User: Which surface of the bacillithiol system redox-active protein YtxJ, from Bacteroidota, does this 74-residue minibinder cover?

Target: MDRRDLNEASQLNEIDANSLEGKGVLIFKHSTRCIISKMVWSNLSSDWSNDLEDLPVYFLDLISNRALSQQVAERYGVYHESPQALLIKGGKCVYHDSHHGINHNEIKNLVNA

Starting binder: SLDELSPGERVLFFATNRFLARMPPDSPPRRIVREFRRAIAPLRRSGALAGVSERTIRMVVAFVVGKLAHEAAQ

Model: It covers a helix bearing the target's hydrophobic I35, I36, M39 and V40, along with nearby loops. All structures and binding effects here are predicted by computation rather than measured.

User: Is binding lower or higher after the binder mutations L5F and F13N?

Model: Predicted binding is far lower. Loop residue L5 and helix 1 residue F13 originally meet the target's I35 and K38, with F13 also reaching M39 and S42. The mutant has no reliable placement. Losing the ring at 13 may be responsible, but this pair cannot establish that.

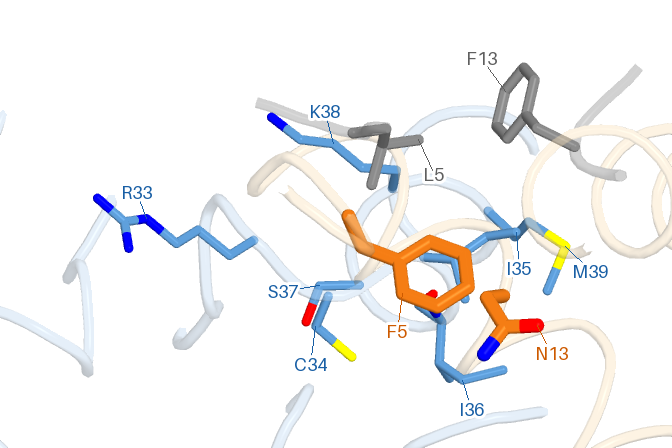
L5F and F13N are overlaid on the parent pose near target I35, K38 and M39, with old side chains gray, new ones orange and target residues blue. Only one of the repeated predictions is pictured each time, with dashes for its possible hydrogen bonds; a bond that most other predictions lack is treated as absent in the text.

User: Suppose M59I is introduced. What happens to binding?

Model: It is predicted to weaken. M59, in helix 3, rests against target I36, while the mutant's docking is uncertain. A rigid, beta-branched side chain may fit poorly here.

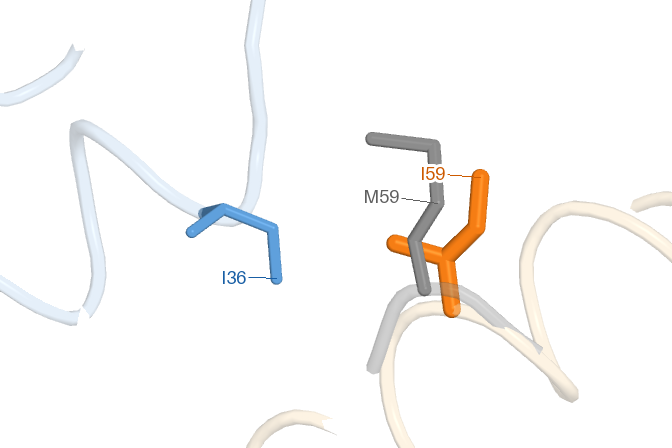
M59I is shown beside target I36.

User: Would V60L count as affinity-maturing?

Model: No, predicted affinity stays flat. This helix 3 position trades target I35 and M39 for I36, while binder N17 picks up M39, perhaps compensating.

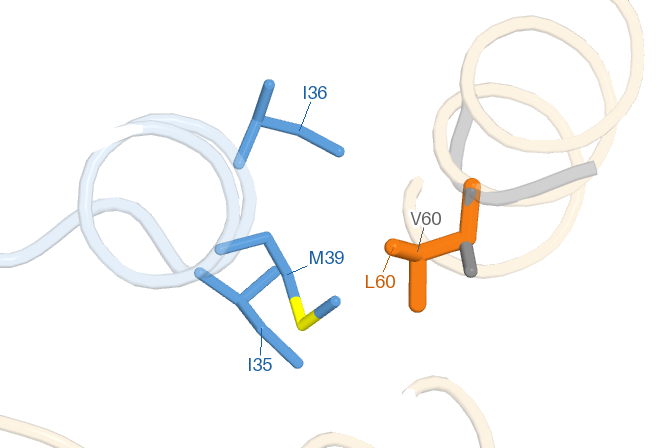
V60L appears with target I35, I36 and M39.

User: For F13Y, which way does binding move?

Model: Sharply downward in the prediction. Phenylalanine's packing against target I35, K38, M39 and S42 gives way to no dependable arrangement. In this parent sequence, the added hydroxyl may lack room or a partner.

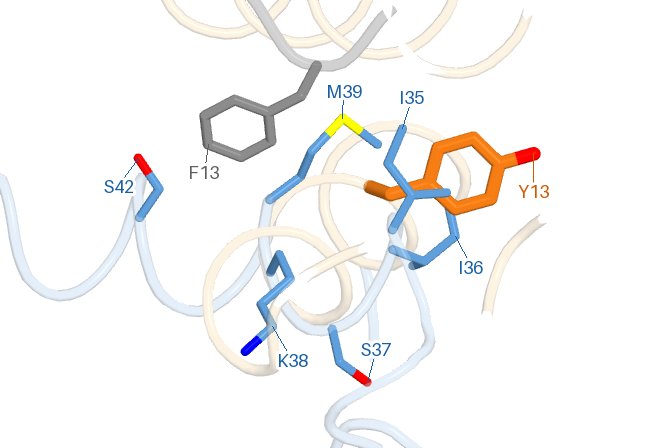
F13Y is overlaid on the parent pose near target I35, K38, M39 and S42.

User: Does H70R make the binder less effective?

Model: No, it is modelled as about equally effective. Histidine in helix 3 touches target G101. Arginine keeps that contact, hydrogen-bonds to the G101 backbone and forms salt bridges with target D97 and E106. The cost of stripping water from these charges may offset the gain.

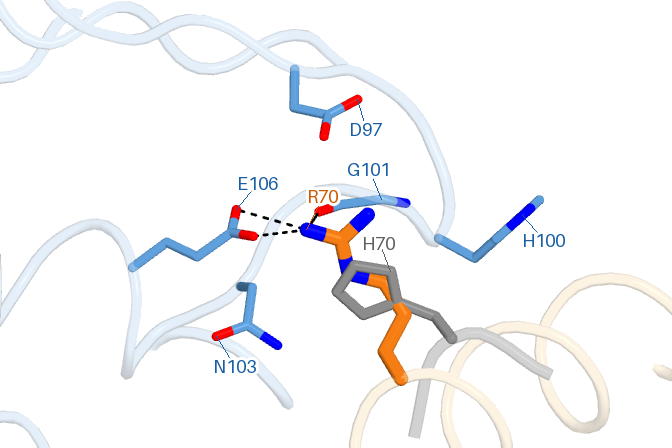
H70R is shown with target D97, G101 and E106.

User: Is binding lower or higher after L5E and G66H?

Model: Much lower, as computed. L5 lies against target I35 and K38, and G66 in helix 3 grazes target H100, but the mutant finds no convincing fit. Either charge beside a hydrophobic patch or added bulk at 66 could be responsible.

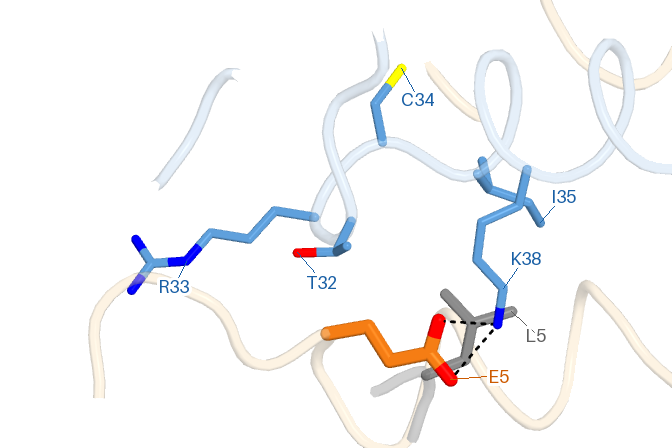
L5E appears near target I35 and K38.

User: Suppose L5F is introduced alone. What happens?

Model: Binding is expected to improve, and this mutant becomes the parent sequence. The ring keeps target I35 and K38 and extends to M39 and S42, plausibly covering the helix more fully. Binder E4 gains hydrogen bonds to target H30 and K38, while binder S1 and L12 release K38 and I35, respectively. This points to F13N as the problem in the earlier pair.

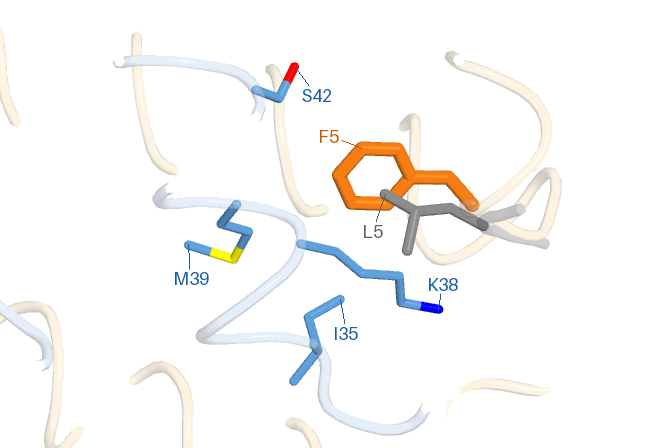
L5F is shown near target I35, K38, M39 and S42, with the old binder overlaid on the new pose.

User: Would F5L with Q74D mature affinity?

Model: No, it greatly erodes predicted affinity. Leucine retreats to target I35 and K38, the binder shifts, and its E4 loses those hydrogen bonds. The terminal residue, previously without a stable partner, hydrogen-bonds to target N103 as aspartate. Removing the ring probably hurts, though Q74D may contribute.

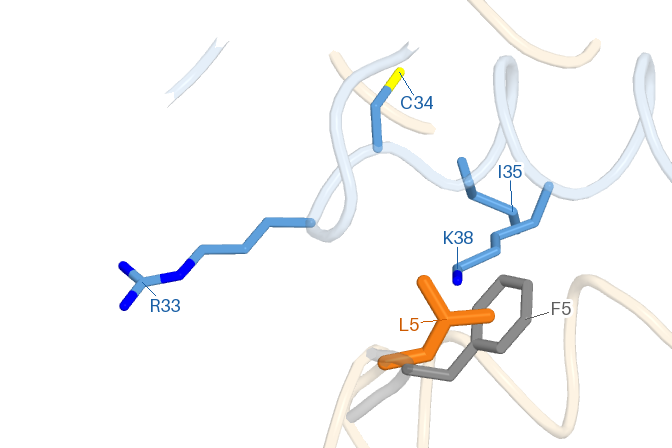
F5L is shown near target I35 and K38, with the old binder overlaid on the new pose.

User: For T56D, what is the direction of any change?

Model: Upward: predicted binding improves, and the mutation joins the parent sequence. Both side chains sit against target I35 from helix 3, and binder F5 loses its I35 contact. These contacts do not explain the gain.

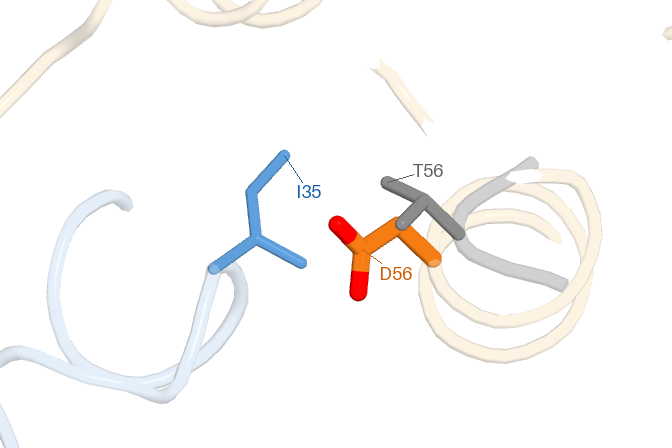
T56D appears beside target I35.

User: Does M59A make the binder less effective?

Model: No, predicted binding is about equal, and M59 stays. Alanine still touches target I36. The earlier isoleucine result may therefore reflect shape more than lost length, although the parent sequences differ.

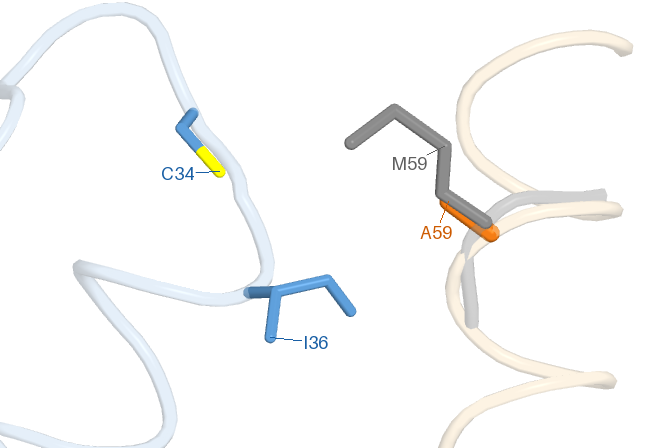
M59A is shown with target C34 and I36.

User: Is binding lower or higher after S1Q and F13I?

Model: Far lower, by prediction. The first residue merely swaps a glancing contact with target W41 for one with R3. F13 now spans target M39, S42 and N43, whereas isoleucine reaches only M39, and binder F5 also loses M39 and S42. That thinner packing is the likelier cause.

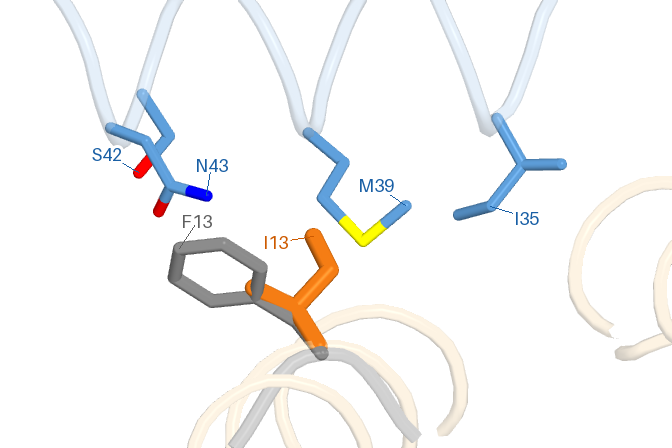
F13I appears with target M39, S42 and N43.

User: Suppose E9M and H70E are introduced. What happens?

Model: Binding is expected to weaken severely, with no trustworthy docking. E9 in helix 1 touches target I35 and forms a salt bridge with K38, while H70 now hydrogen-bonds to target E106. Methionine cannot keep that bridge, and glutamate at 70 would face acidic neighbours, so both may hurt.

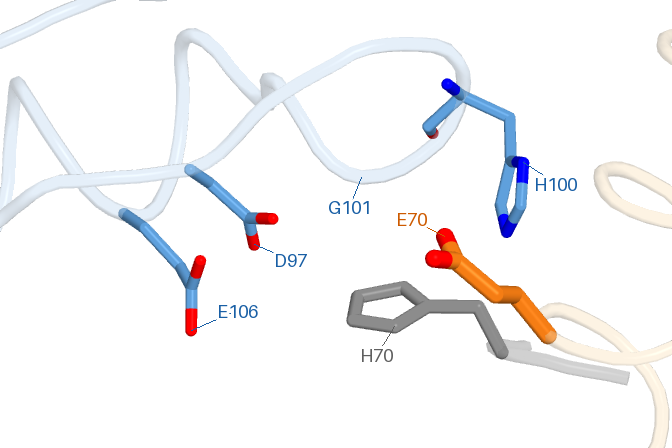
H70E is shown near target D97 and E106.

User: Would F13S with T16Q be affinity-maturing?

Model: No, computed affinity falls steeply, and the binder's position becomes uncertain. Both original helix 1 residues contact target M39. Serine probably leaves a gap where the ring lies, while glutamine's separate effect is unknown.

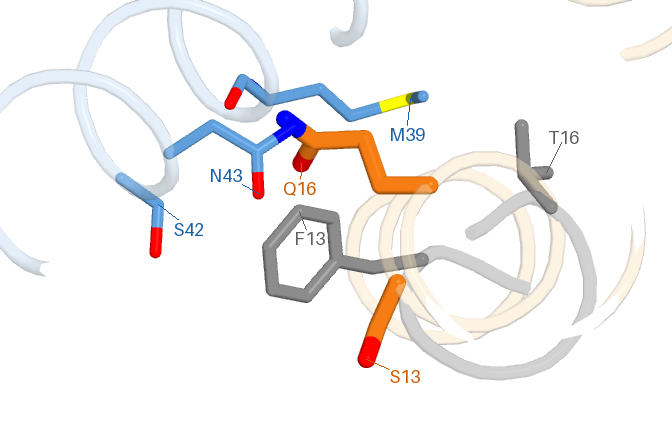
F13S and T16Q are overlaid on the parent pose near target M39, S42 and N43.

User: For F13Y with F63Y, which way does binding move?

Model: Neither way appreciably in the prediction, so neither mutation is kept. Y13 retains the ring's packing and adds hydrogen bonds to target S42 and N43. In helix 3, Y63 meets target I36, M39, V40, H99 and H100, just as phenylalanine does. Tyrosine at 13 seems tolerable now, perhaps because the ring sits nearer polar partners.

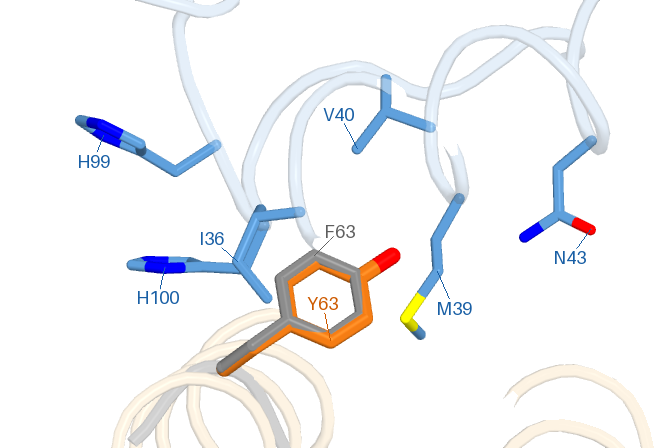
F63Y appears with target I36, M39, V40, H99 and H100.

User: Does D56S make the binder less effective?

Model: No, it is modelled as similarly effective, and D56 stays. Serine only brushes target I35, where aspartate packs, and binder V60 loses target M39. This tolerance suggests that negative charge alone does not explain the benefit of T56D.

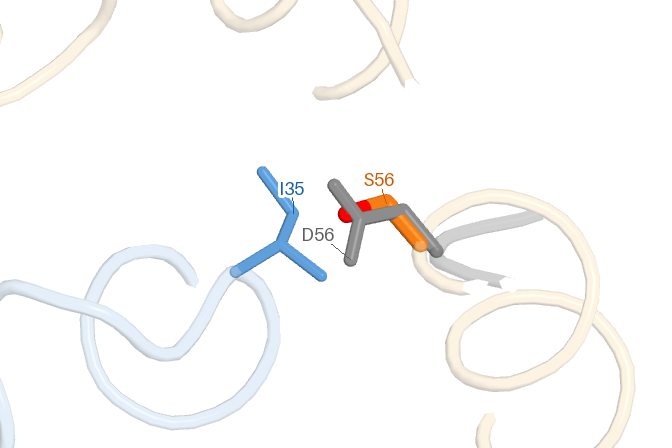
D56S is shown beside target I35.

User: Is binding lower or higher after F13Y and H70R?

Model: Predicted binding is higher, and both enter the parent sequence. Y13 again adds hydrogen bonds to target S42 and N43 while covering M39. R70 replaces histidine's hydrogen bond to target E106 with salt bridges to D97 and E106, and touches G101. Neither mutation is tested alone in this background, so the credit belongs to the pair.

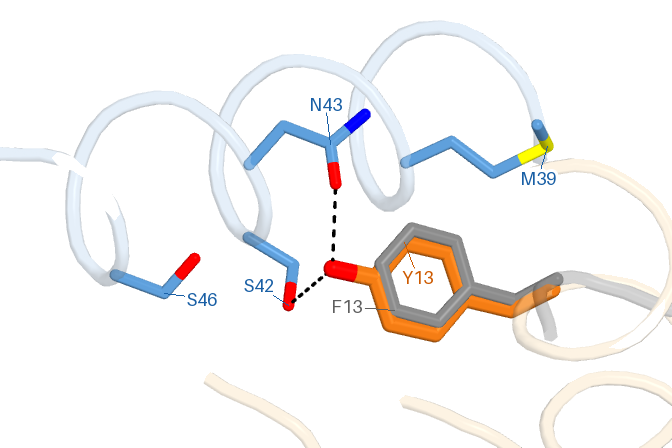
F13Y appears with target M39, S42, N43 and S46.

User: Suppose K67L is introduced. What happens?

Model: Binding is expected to weaken greatly, so K67 stays. This helix 3 lysine only skims target H100, I102 and N103. Leucine settles against H100, but binder R70 loses its salt bridge to target E106. Lysine may help maintain this polar edge indirectly.

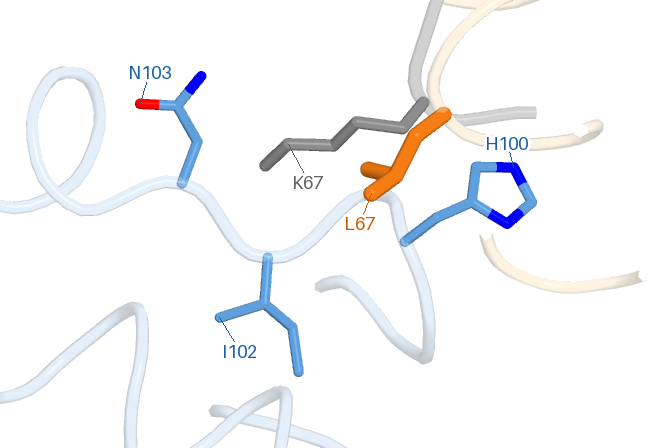
K67L is shown near target H100, I102 and N103.

User: Which design comes out best overall?

Model: The one carrying L5F, F13Y, T56D and H70R. It is predicted to bind far better than the start, with a confidently modelled interface.

Final binder: SLDEFSPGERVLYFATNRFLARMPPDSPPRRIVREFRRAIAPLRRSGALAGVSERDIRMVVAFVVGKLAREAAQ

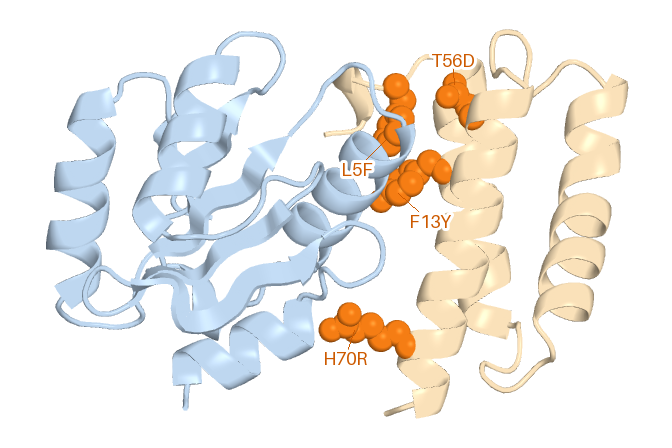
The final complex has the target in pale blue and the binder in pale orange, with side chains that differ from the start as orange spheres.

User: What does this target want from a binder?

Model: The predictions favor aromatic rings at binder positions 5 and 13, over target M39 and S42. Tyrosine suits 13 only in the later backgrounds, where it hydrogen-bonds to target S42 and N43. Binder T16, V60 and F63 complete the packing around M39. Position 59 accepts methionine or alanine, and 56 accepts aspartate or serine.

Around that core, they favor complementary charges: binder E9 against target K38, and binder R70, in combination with Y13, against target D97 and E106, with binder K67 retained. They disfavor isoleucine at 59 and leucine at 67. Nonaromatic residues at 13 and glutamate at 5 or 70 also look worth avoiding, though that evidence comes from paired mutations.